Interviewer: How does a nanobody grip an exposed strand that places acidic and basic side chains close together, beside a helix? That is the problem at this site on an anti-sigma factor antagonist from Streptomyces.

The target is: MTPIHDADRPARRLRAEQRTAAGIRVVSLHGEIDHNAKDLLRKALGPYDARPAHIVADLGGVTFLDSSGISVFIAAHQQIADAGGWLRIAAPQEAVREVLRLVTVDSVIACYPTLEQALSG

The starting nanobody is: DVQLVESGGGLVNPGGSLRLSCAASGRTISGYTMGWFRQAPGKEREFVVAIDWNGETADAVSLEGRFTISRDNAKNTVYLQINSLRPEDTAVYYCASRRSYPYNFRFGPGDFDYWGQGTLVTVSS

Here is the predicted structure of the unmutated complex.
């Protein structure tokens, strides 16, 4: 598959799905988390009127994460913690895992190698 | 297996509501995850909502909770309630199913096994 123009790459644009299972909200993220993804990511991780305050962000489908995304994760973590909940990160791919380690997000937000481990916590 | 037939599509005004149905046959849906996808002209098929065997639901965050799925196992039918319709909701809506498994949170089109023919929803601009 040859590369195509950015405008022709909808698979890179962040998509997010959410579900609640046993009181845990699982937010499944797919694509790239960059400046353009901030609003959707914030919405996906936001402490809406609807609870639960227990959130797992599944990064298994995330191929790119920059400082814009990191700032959203940290703000969400603080907001969730202030409300008595928790945010966990699950299944980051190798490149994303390295970014999280380099900027020490993994010392602030619990990171797990798999979604199942994050759910078991 | 499972045969799925959608109905209830049509032309609606912006801000309106619509309820789609998906009648299943060939097998009961009680052990299945049922979902709705949509495809607008020139776009890829995208996930809308799903409901698991135990009634737990999932939805695309970008759709802002405007789409609600429900199931009636006695009628072997699932429904899609679409509220606050917008012109960008114009699409063919597909019912889809897969066997339910624990911890399966994947909702791409390739993660579903059986598909209906689709029903067209048009939101006037």
């Amino acid at each position: 598959m040859t590369p195509i123009h950015d405008a022709d790459r909808p698979a890179r644009r962040l998509r997010a799905e959410q579900r609640t299972a046993a009181g845990i909200r699982v937010v499944s993220l797919h694509g790239e988390i960059d400046h353009n993804a901030k609003d959707l990511l914030r919405k996906a991780l936001g402490p809406y009127d609807a609870r639960p305050a227990h959130i797992v962000a599944d990064l298994g489908g995330v191929t790119f994460l920059d400082s814009s995304g990191i700032s959203v994760f940290i703000a969400a973590h603080q907001q969730i913690a202030d409300a008595g909940g928790w945010l966990r990160i699950a299944a980051p791919q190798e490149a994303v895992r390295e970014v999280l380690r380099l900027v020490t997000v993994d010392s602030v937000i619990a990171c797990y190698p798999t979604l199942e481990q994050a759910l078991s916590g | 297996d499972v045969q799925l037939v959608e109905s209830g599509g049509g032309l609606v005004n912006p801000g309106g509501s619509l309820r789609l149905s998906c009648a299943a046959s060939g097998r009961t849906i009680s052990g299945y995850t049922m979902g709705w996808f949509r495809q607008a002209p020139g776009k890829e098929r995208e996930f809308v909502v799903a409901i698991d065997w135990n009634g737990e639901t999932a939805d695309a965050v970008s759709l802002e909770g405007r789409f609600t799925i429900s199931r009636d196992n006695a009628k072997n039918t699932v429904y899609l309630q679409i509220n606050s319709l917008r012109p960008e909701d114009t699409a063919v809506y597909y019912c889809a199913s897969r066997r339910s498994y624990p911890y399966n949170f994947r909702f791409g089109p390739g993660d579903f096994d059986y598909w209906g023919q689709g029903t067209l929803v048009t939101v006037s601009s």

Designer: Every structure and outcome here is computed, not measured, and may be mistaken. Numbering runs sequentially along each chain, without an antibody scheme. Initially, binder Asp59 and Val61 pair with the strand's backbone, while binder Asp52 and Glu56 form salt bridges with target Arg19.

Interviewer: What does D52P+F105V do in the opening round?

Designer: It underperforms badly in silico, so the start remains our baseline. Binder Asp52 had its salt bridge, and Phe105 in CDR3 lay against target Arg19, Val26 and Leu115. The variant cannot be placed reliably, and neither mutation can be blamed alone.

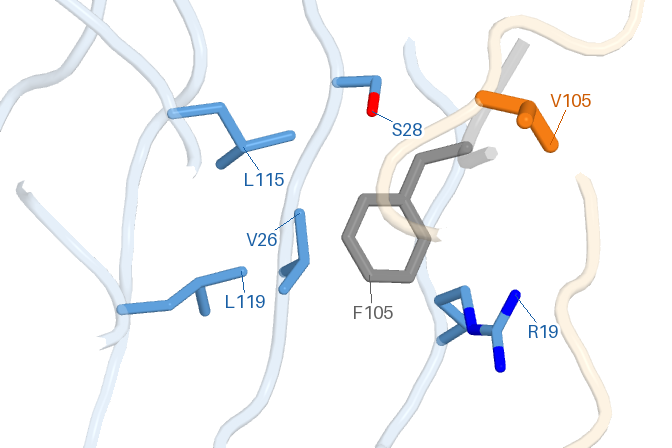
F105V, overlaid on the earlier pose near target Arg19, Val26 and Leu115, with the old side chain gray, the new orange and target residues blue. The close-ups each come from a single predicted structure, whose polar contacts are dashed; the text follows the consensus of the predictions, so the two can differ.

Interviewer: And Y101S, in CDR3?

Designer: The modelled interaction gets stronger, making this the baseline. Neither tyrosine nor serine holds a target contact, but binder Asn104 gains a backbone hydrogen bond to target Arg19. Perhaps the smaller residue lets the loop settle differently.

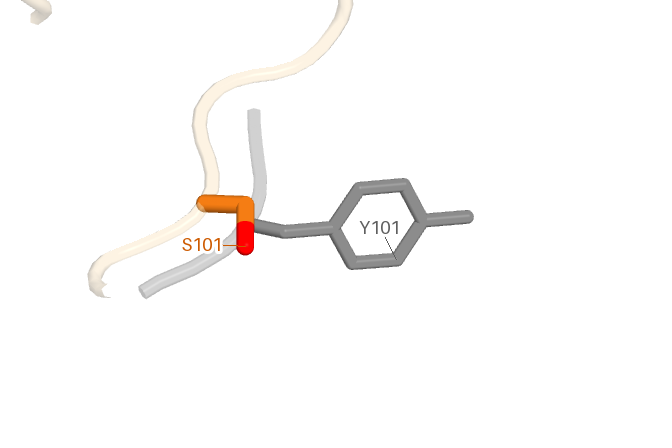
Y101S, with no target residue near enough to draw.

Interviewer: What about D52S, in CDR2?

Designer: It underperforms in silico and is dropped. Neutral serine loses the salt bridge to target Arg19, which may unsettle its surroundings: binder Asn104's hydrogen bond also goes, as does binder Phe105's contact with target Val26.

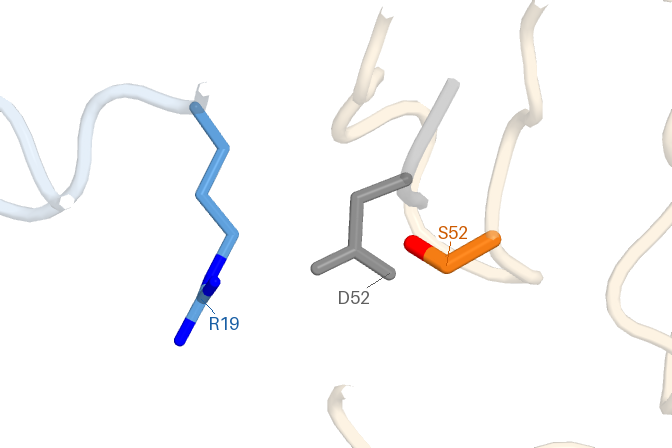
D52S beside target Arg19.

Interviewer: How does D59N+Y103N fare?

Designer: By the model, it is more likely to bind, and both mutations carry forward. In CDR2, Asn59 keeps aspartate's hydrogen bonds and packing with target Gln18. In CDR3, Asn103 gives up tyrosine's contact with target Glu116. These contacts neither explain the gain nor show which mutation supplies it.

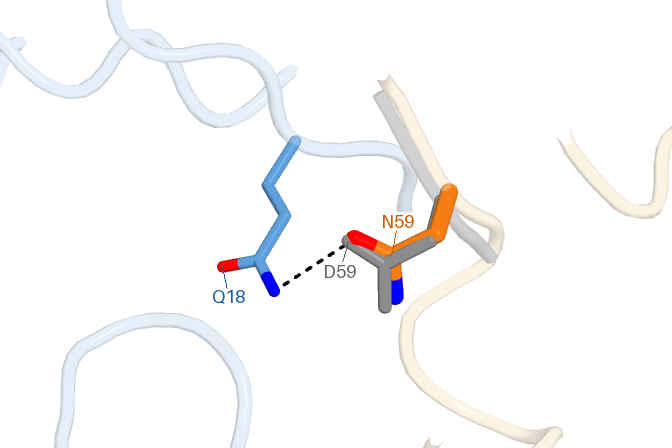
D59N beside target Gln18.

Interviewer: And D52S on this baseline?

Designer: The modelled interaction weakens again, so binder Asp52 stays. This time only the salt bridge to target Arg19 disappears, suggesting that the charge pair is useful in this arrangement.

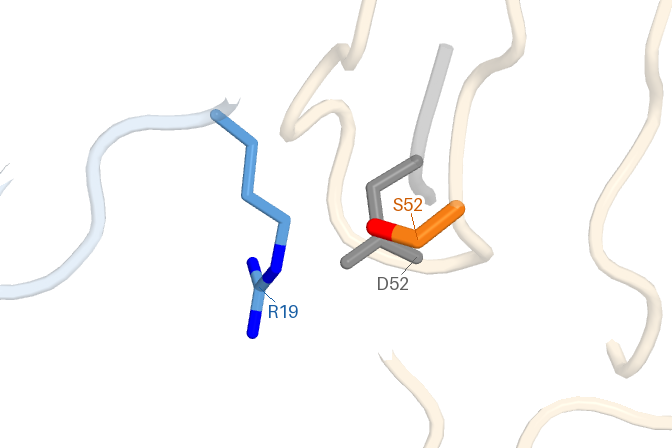
D52S and target Arg19.

Interviewer: What happens with P102H?

Designer: It performs about the same in silico, and the baseline stands. This CDR3 proline only grazes target Arg19, and histidine finds no lasting partner, so little changes at the interface.

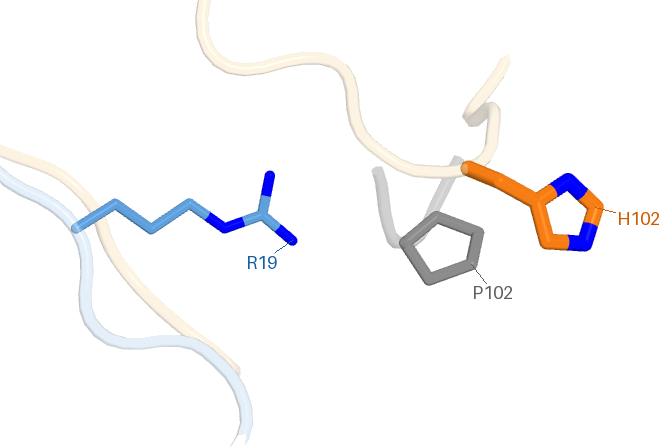
P102H near target Arg19.

Interviewer: What about reversing a CDR3 charge with R106E?

Designer: The modelled interaction is essentially unchanged, and binder Arg106 stays. Arginine brushes target His30, whereas glutamate sits near the similarly charged target Asp58. Any repulsion seems to cost little.

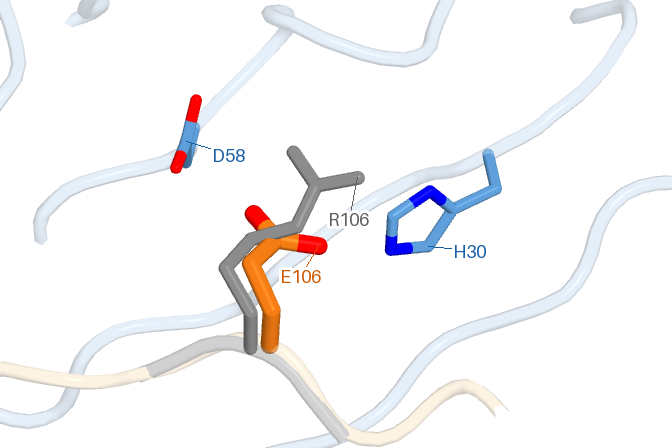
R106E near target His30 and Asp58.

Interviewer: And N59Y?

Designer: That is less likely to bind, by the model, and is set aside. Tyrosine keeps the contacts with target Gln18, but its bulk may shift the binder. Binder Glu56 loses its salt bridge to target Arg19, Val61 its packing against target Gln18, and Phe105 its backbone hydrogen bond to target Ser28.

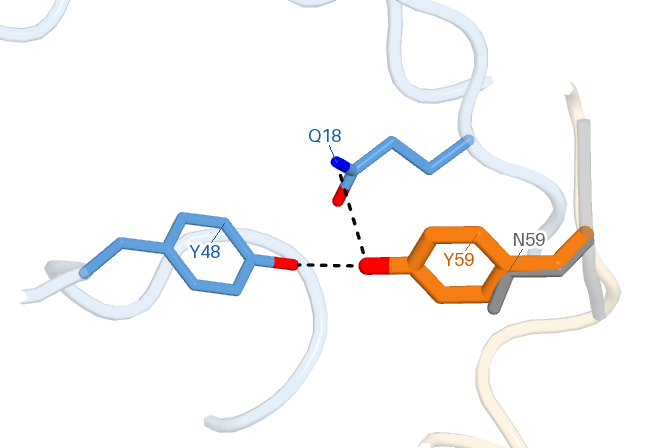
N59Y with target Gln18 and Tyr48.

Interviewer: What comes of N59D+F105H?

Designer: The pair outperforms the baseline in silico and replaces it. Restored binder Asp59 holds target Gln18 as before. Binder Phe105 reached target Arg19, Ala21, Val26, Ser28 and Leu115, whereas the smaller, more polar histidine rests only against Arg19. That arginine also loses both salt bridges and its packing with binder Ala58. The thinner contacts do not explain the gain, and neither mutation is isolated.

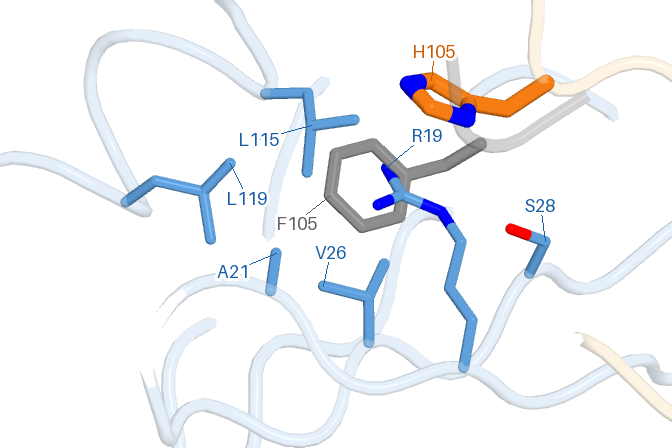
F105H among target Arg19, Ala21, Val26, Ser28 and Leu115.

Interviewer: How about Y32L+H105F?

Designer: It underperforms in silico, so neither mutation is kept. Phenylalanine regains its broad contacts and the salt bridges to target Arg19 return, while framework Glu44 leaves target Pro10. Position 32 in CDR1 has no stable target contact either way. The result fits a preference for histidine at binder position 105, though Y32L could contribute indirectly.

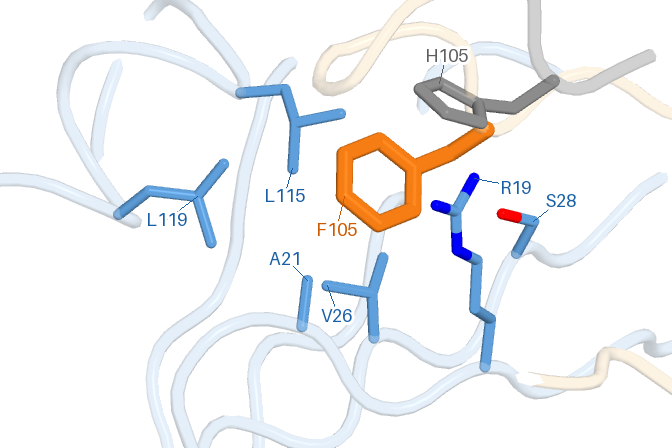
H105F among target Arg19, Ala21, Val26, Ser28 and Leu115.

Interviewer: What does T57V+F107K do?

Designer: The modelled interaction gets much weaker, and the baseline holds. In CDR2, either residue at 57 merely skims target Gln18, Arg19 and Thr20. In CDR3, lysine still lies against target Glu17, as phenylalanine did, and binder Glu56 regains its salt bridge. A flexible, charged chain may replace a flat ring poorly, although the mutations are not separated.

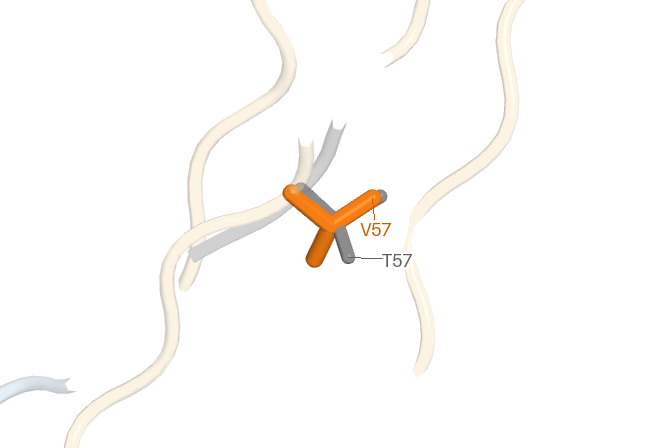
T57V, with no target residue within drawing distance.

Interviewer: And D59R?

Designer: Binding becomes less likely, by the model, so binder Asp59 remains. Arginine preserves the hydrogen bonds and packing with target Gln18, leaving no lost contact to blame. Its length or positive charge may be unfavorable.

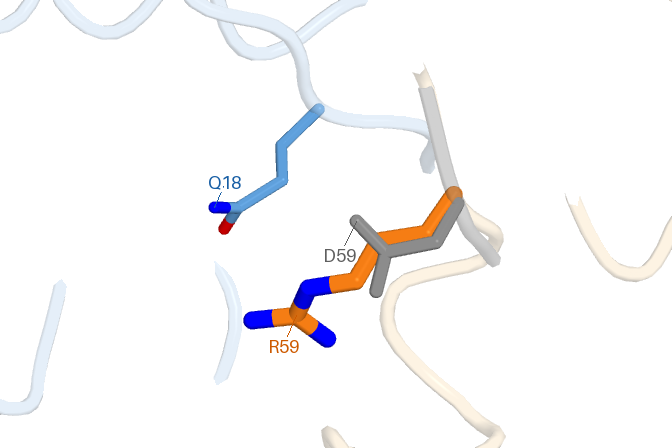
D59R beside target Gln18.

Interviewer: What about D59K?

Designer: Lysine also underperforms in silico and is discarded. It keeps the backbone pairing and packing with target Gln18 but loses the additional hydrogen bond. Since arginine retains that bond and still falls short, the bond is probably not the whole explanation.

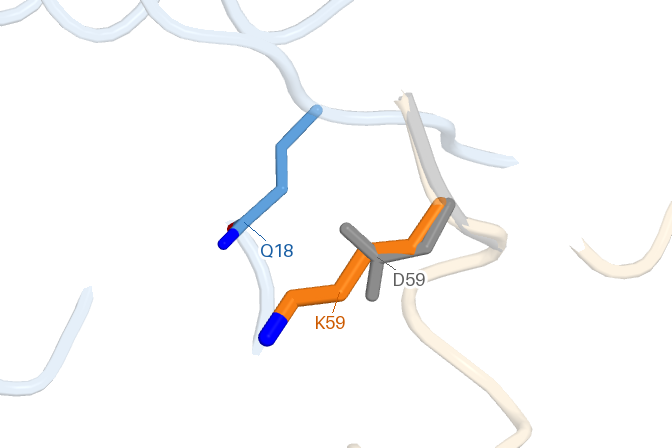
D59K beside target Gln18.

Interviewer: How does the round with A58T+D59T go?

Designer: The modelled interaction gets weaker, leaving the baseline in place. Binder Ala58 lightly touched target Gln18 and Arg19, while threonine presses against Glu17 and Arg19. Binder Thr59 retains only the backbone pairing with target Gln18, and binder Phe107 loses target Glu17. Branching close to the backbone may fit poorly along this strand.

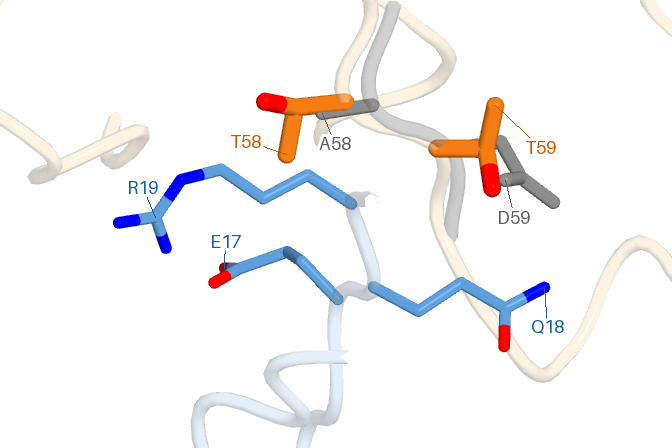
A58T+D59T along target Glu17, Gln18 and Arg19.

Interviewer: And H105L?

Designer: By the model, it is far less likely to bind, so histidine stays. Leucine keeps the contact with target Arg19 and adds target Leu115, so a shortage of contacts is not the explanation. A flat ring may suit arginine's planar charged group better than an aliphatic branch does.

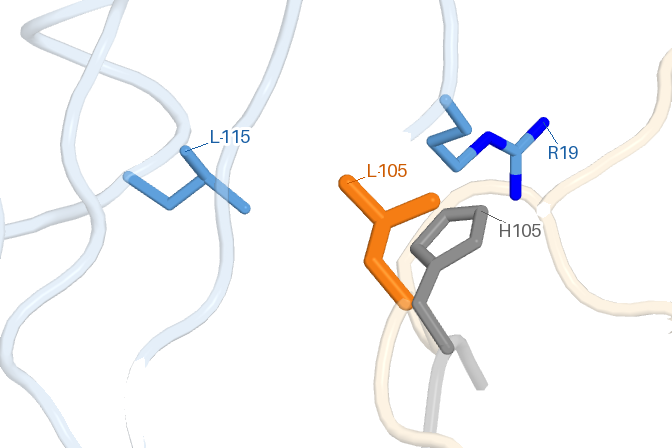
H105L with target Arg19 and Leu115.

Interviewer: What happens with F107R?

Designer: It underperforms heavily in silico and is not adopted. Like phenylalanine, arginine meets target Glu17, but it brings positive charge close to target Arg19. Repulsion, loss of the ring or both may outweigh a new hydrogen bond from binder His105 to target Arg19.

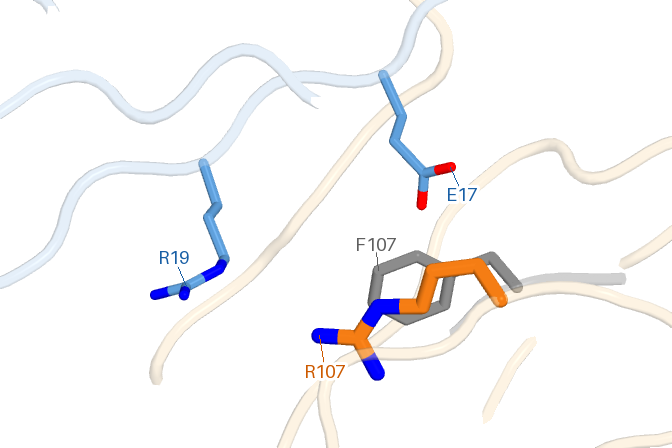
F107R near target Glu17 and Arg19.

Interviewer: And E56Y+A58V, in CDR2?

Designer: Binding is much less likely, by the model, and the baseline is retained. Binder Glu56 had only glancing contact with target Thr20, as did binder Ala58 with target Gln18 and Arg19. The variant has no dependable placement, so crowding by the larger side chains is only a guess.

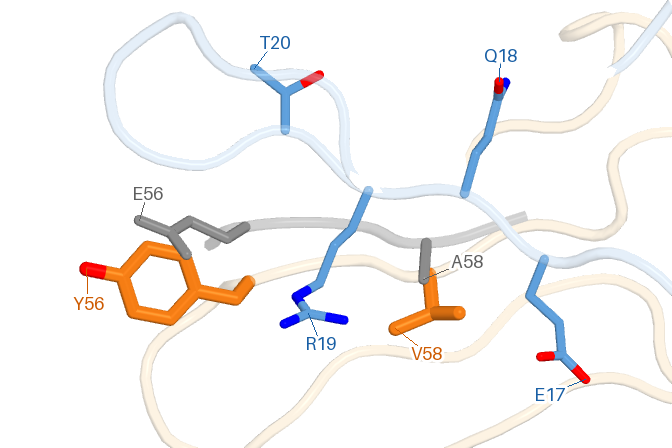
E56Y+A58V with target Glu17, Gln18, Arg19 and Thr20.

Interviewer: Which design comes out best overall?

Designer: The one carrying Y101S+Y103N+F105H, with binder position 59 back at aspartate. It far outperforms the start in silico, and its interface is predicted with confidence.

Its sequence is: DVQLVESGGGLVNPGGSLRLSCAASGRTISGYTMGWFRQAPGKEREFVVAIDWNGETADAVSLEGRFTISRDNAKNTVYLQINSLRPEDTAVYYCASRRSSPNNHRFGPGDFDYWGQGTLVTVSS

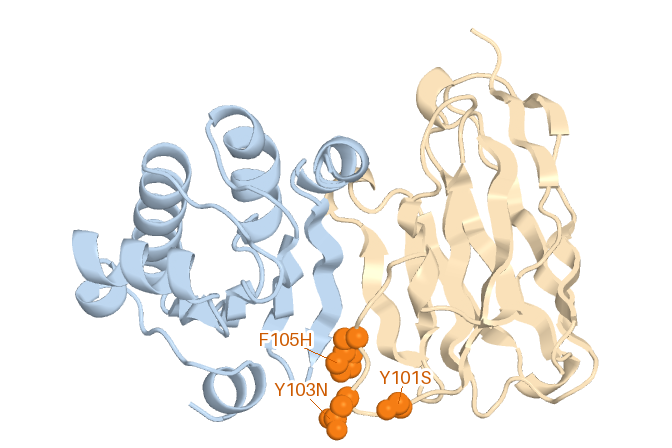
The whole final complex, with the target pale blue, the binder pale orange and side chains that differ from the start as orange spheres.

Interviewer: So what does this target want from a binder?

Designer: The predictions favor backbone pairing along the strand, from binder Asp59 to target Gln18 and binder Val61 to target Ala16. Val61 also nestles against target Leu40, Lys43 and Ala44. Elsewhere in the framework, Glu64 forms a salt bridge with target Lys43, Phe47 meets target Glu17, and Glu44 meets target Pro10. These framework residues are never varied, so their preferences remain open.

At binder position 59, the predictions favor a short polar side chain, aspartate or asparagine, over tyrosine, arginine or lysine. They favor rings at binder positions 105 and 107: histidine against target Arg19 and phenylalanine against target Glu17. Serine is preferred to tyrosine at binder position 101, and aspartate to serine at 52, at least where its salt bridge forms.

They argue against leucine at binder position 105, positive charge at 107 and, less certainly, extra bulk at 56 and 58. Extra contacts alone do not make the modelled interaction stronger.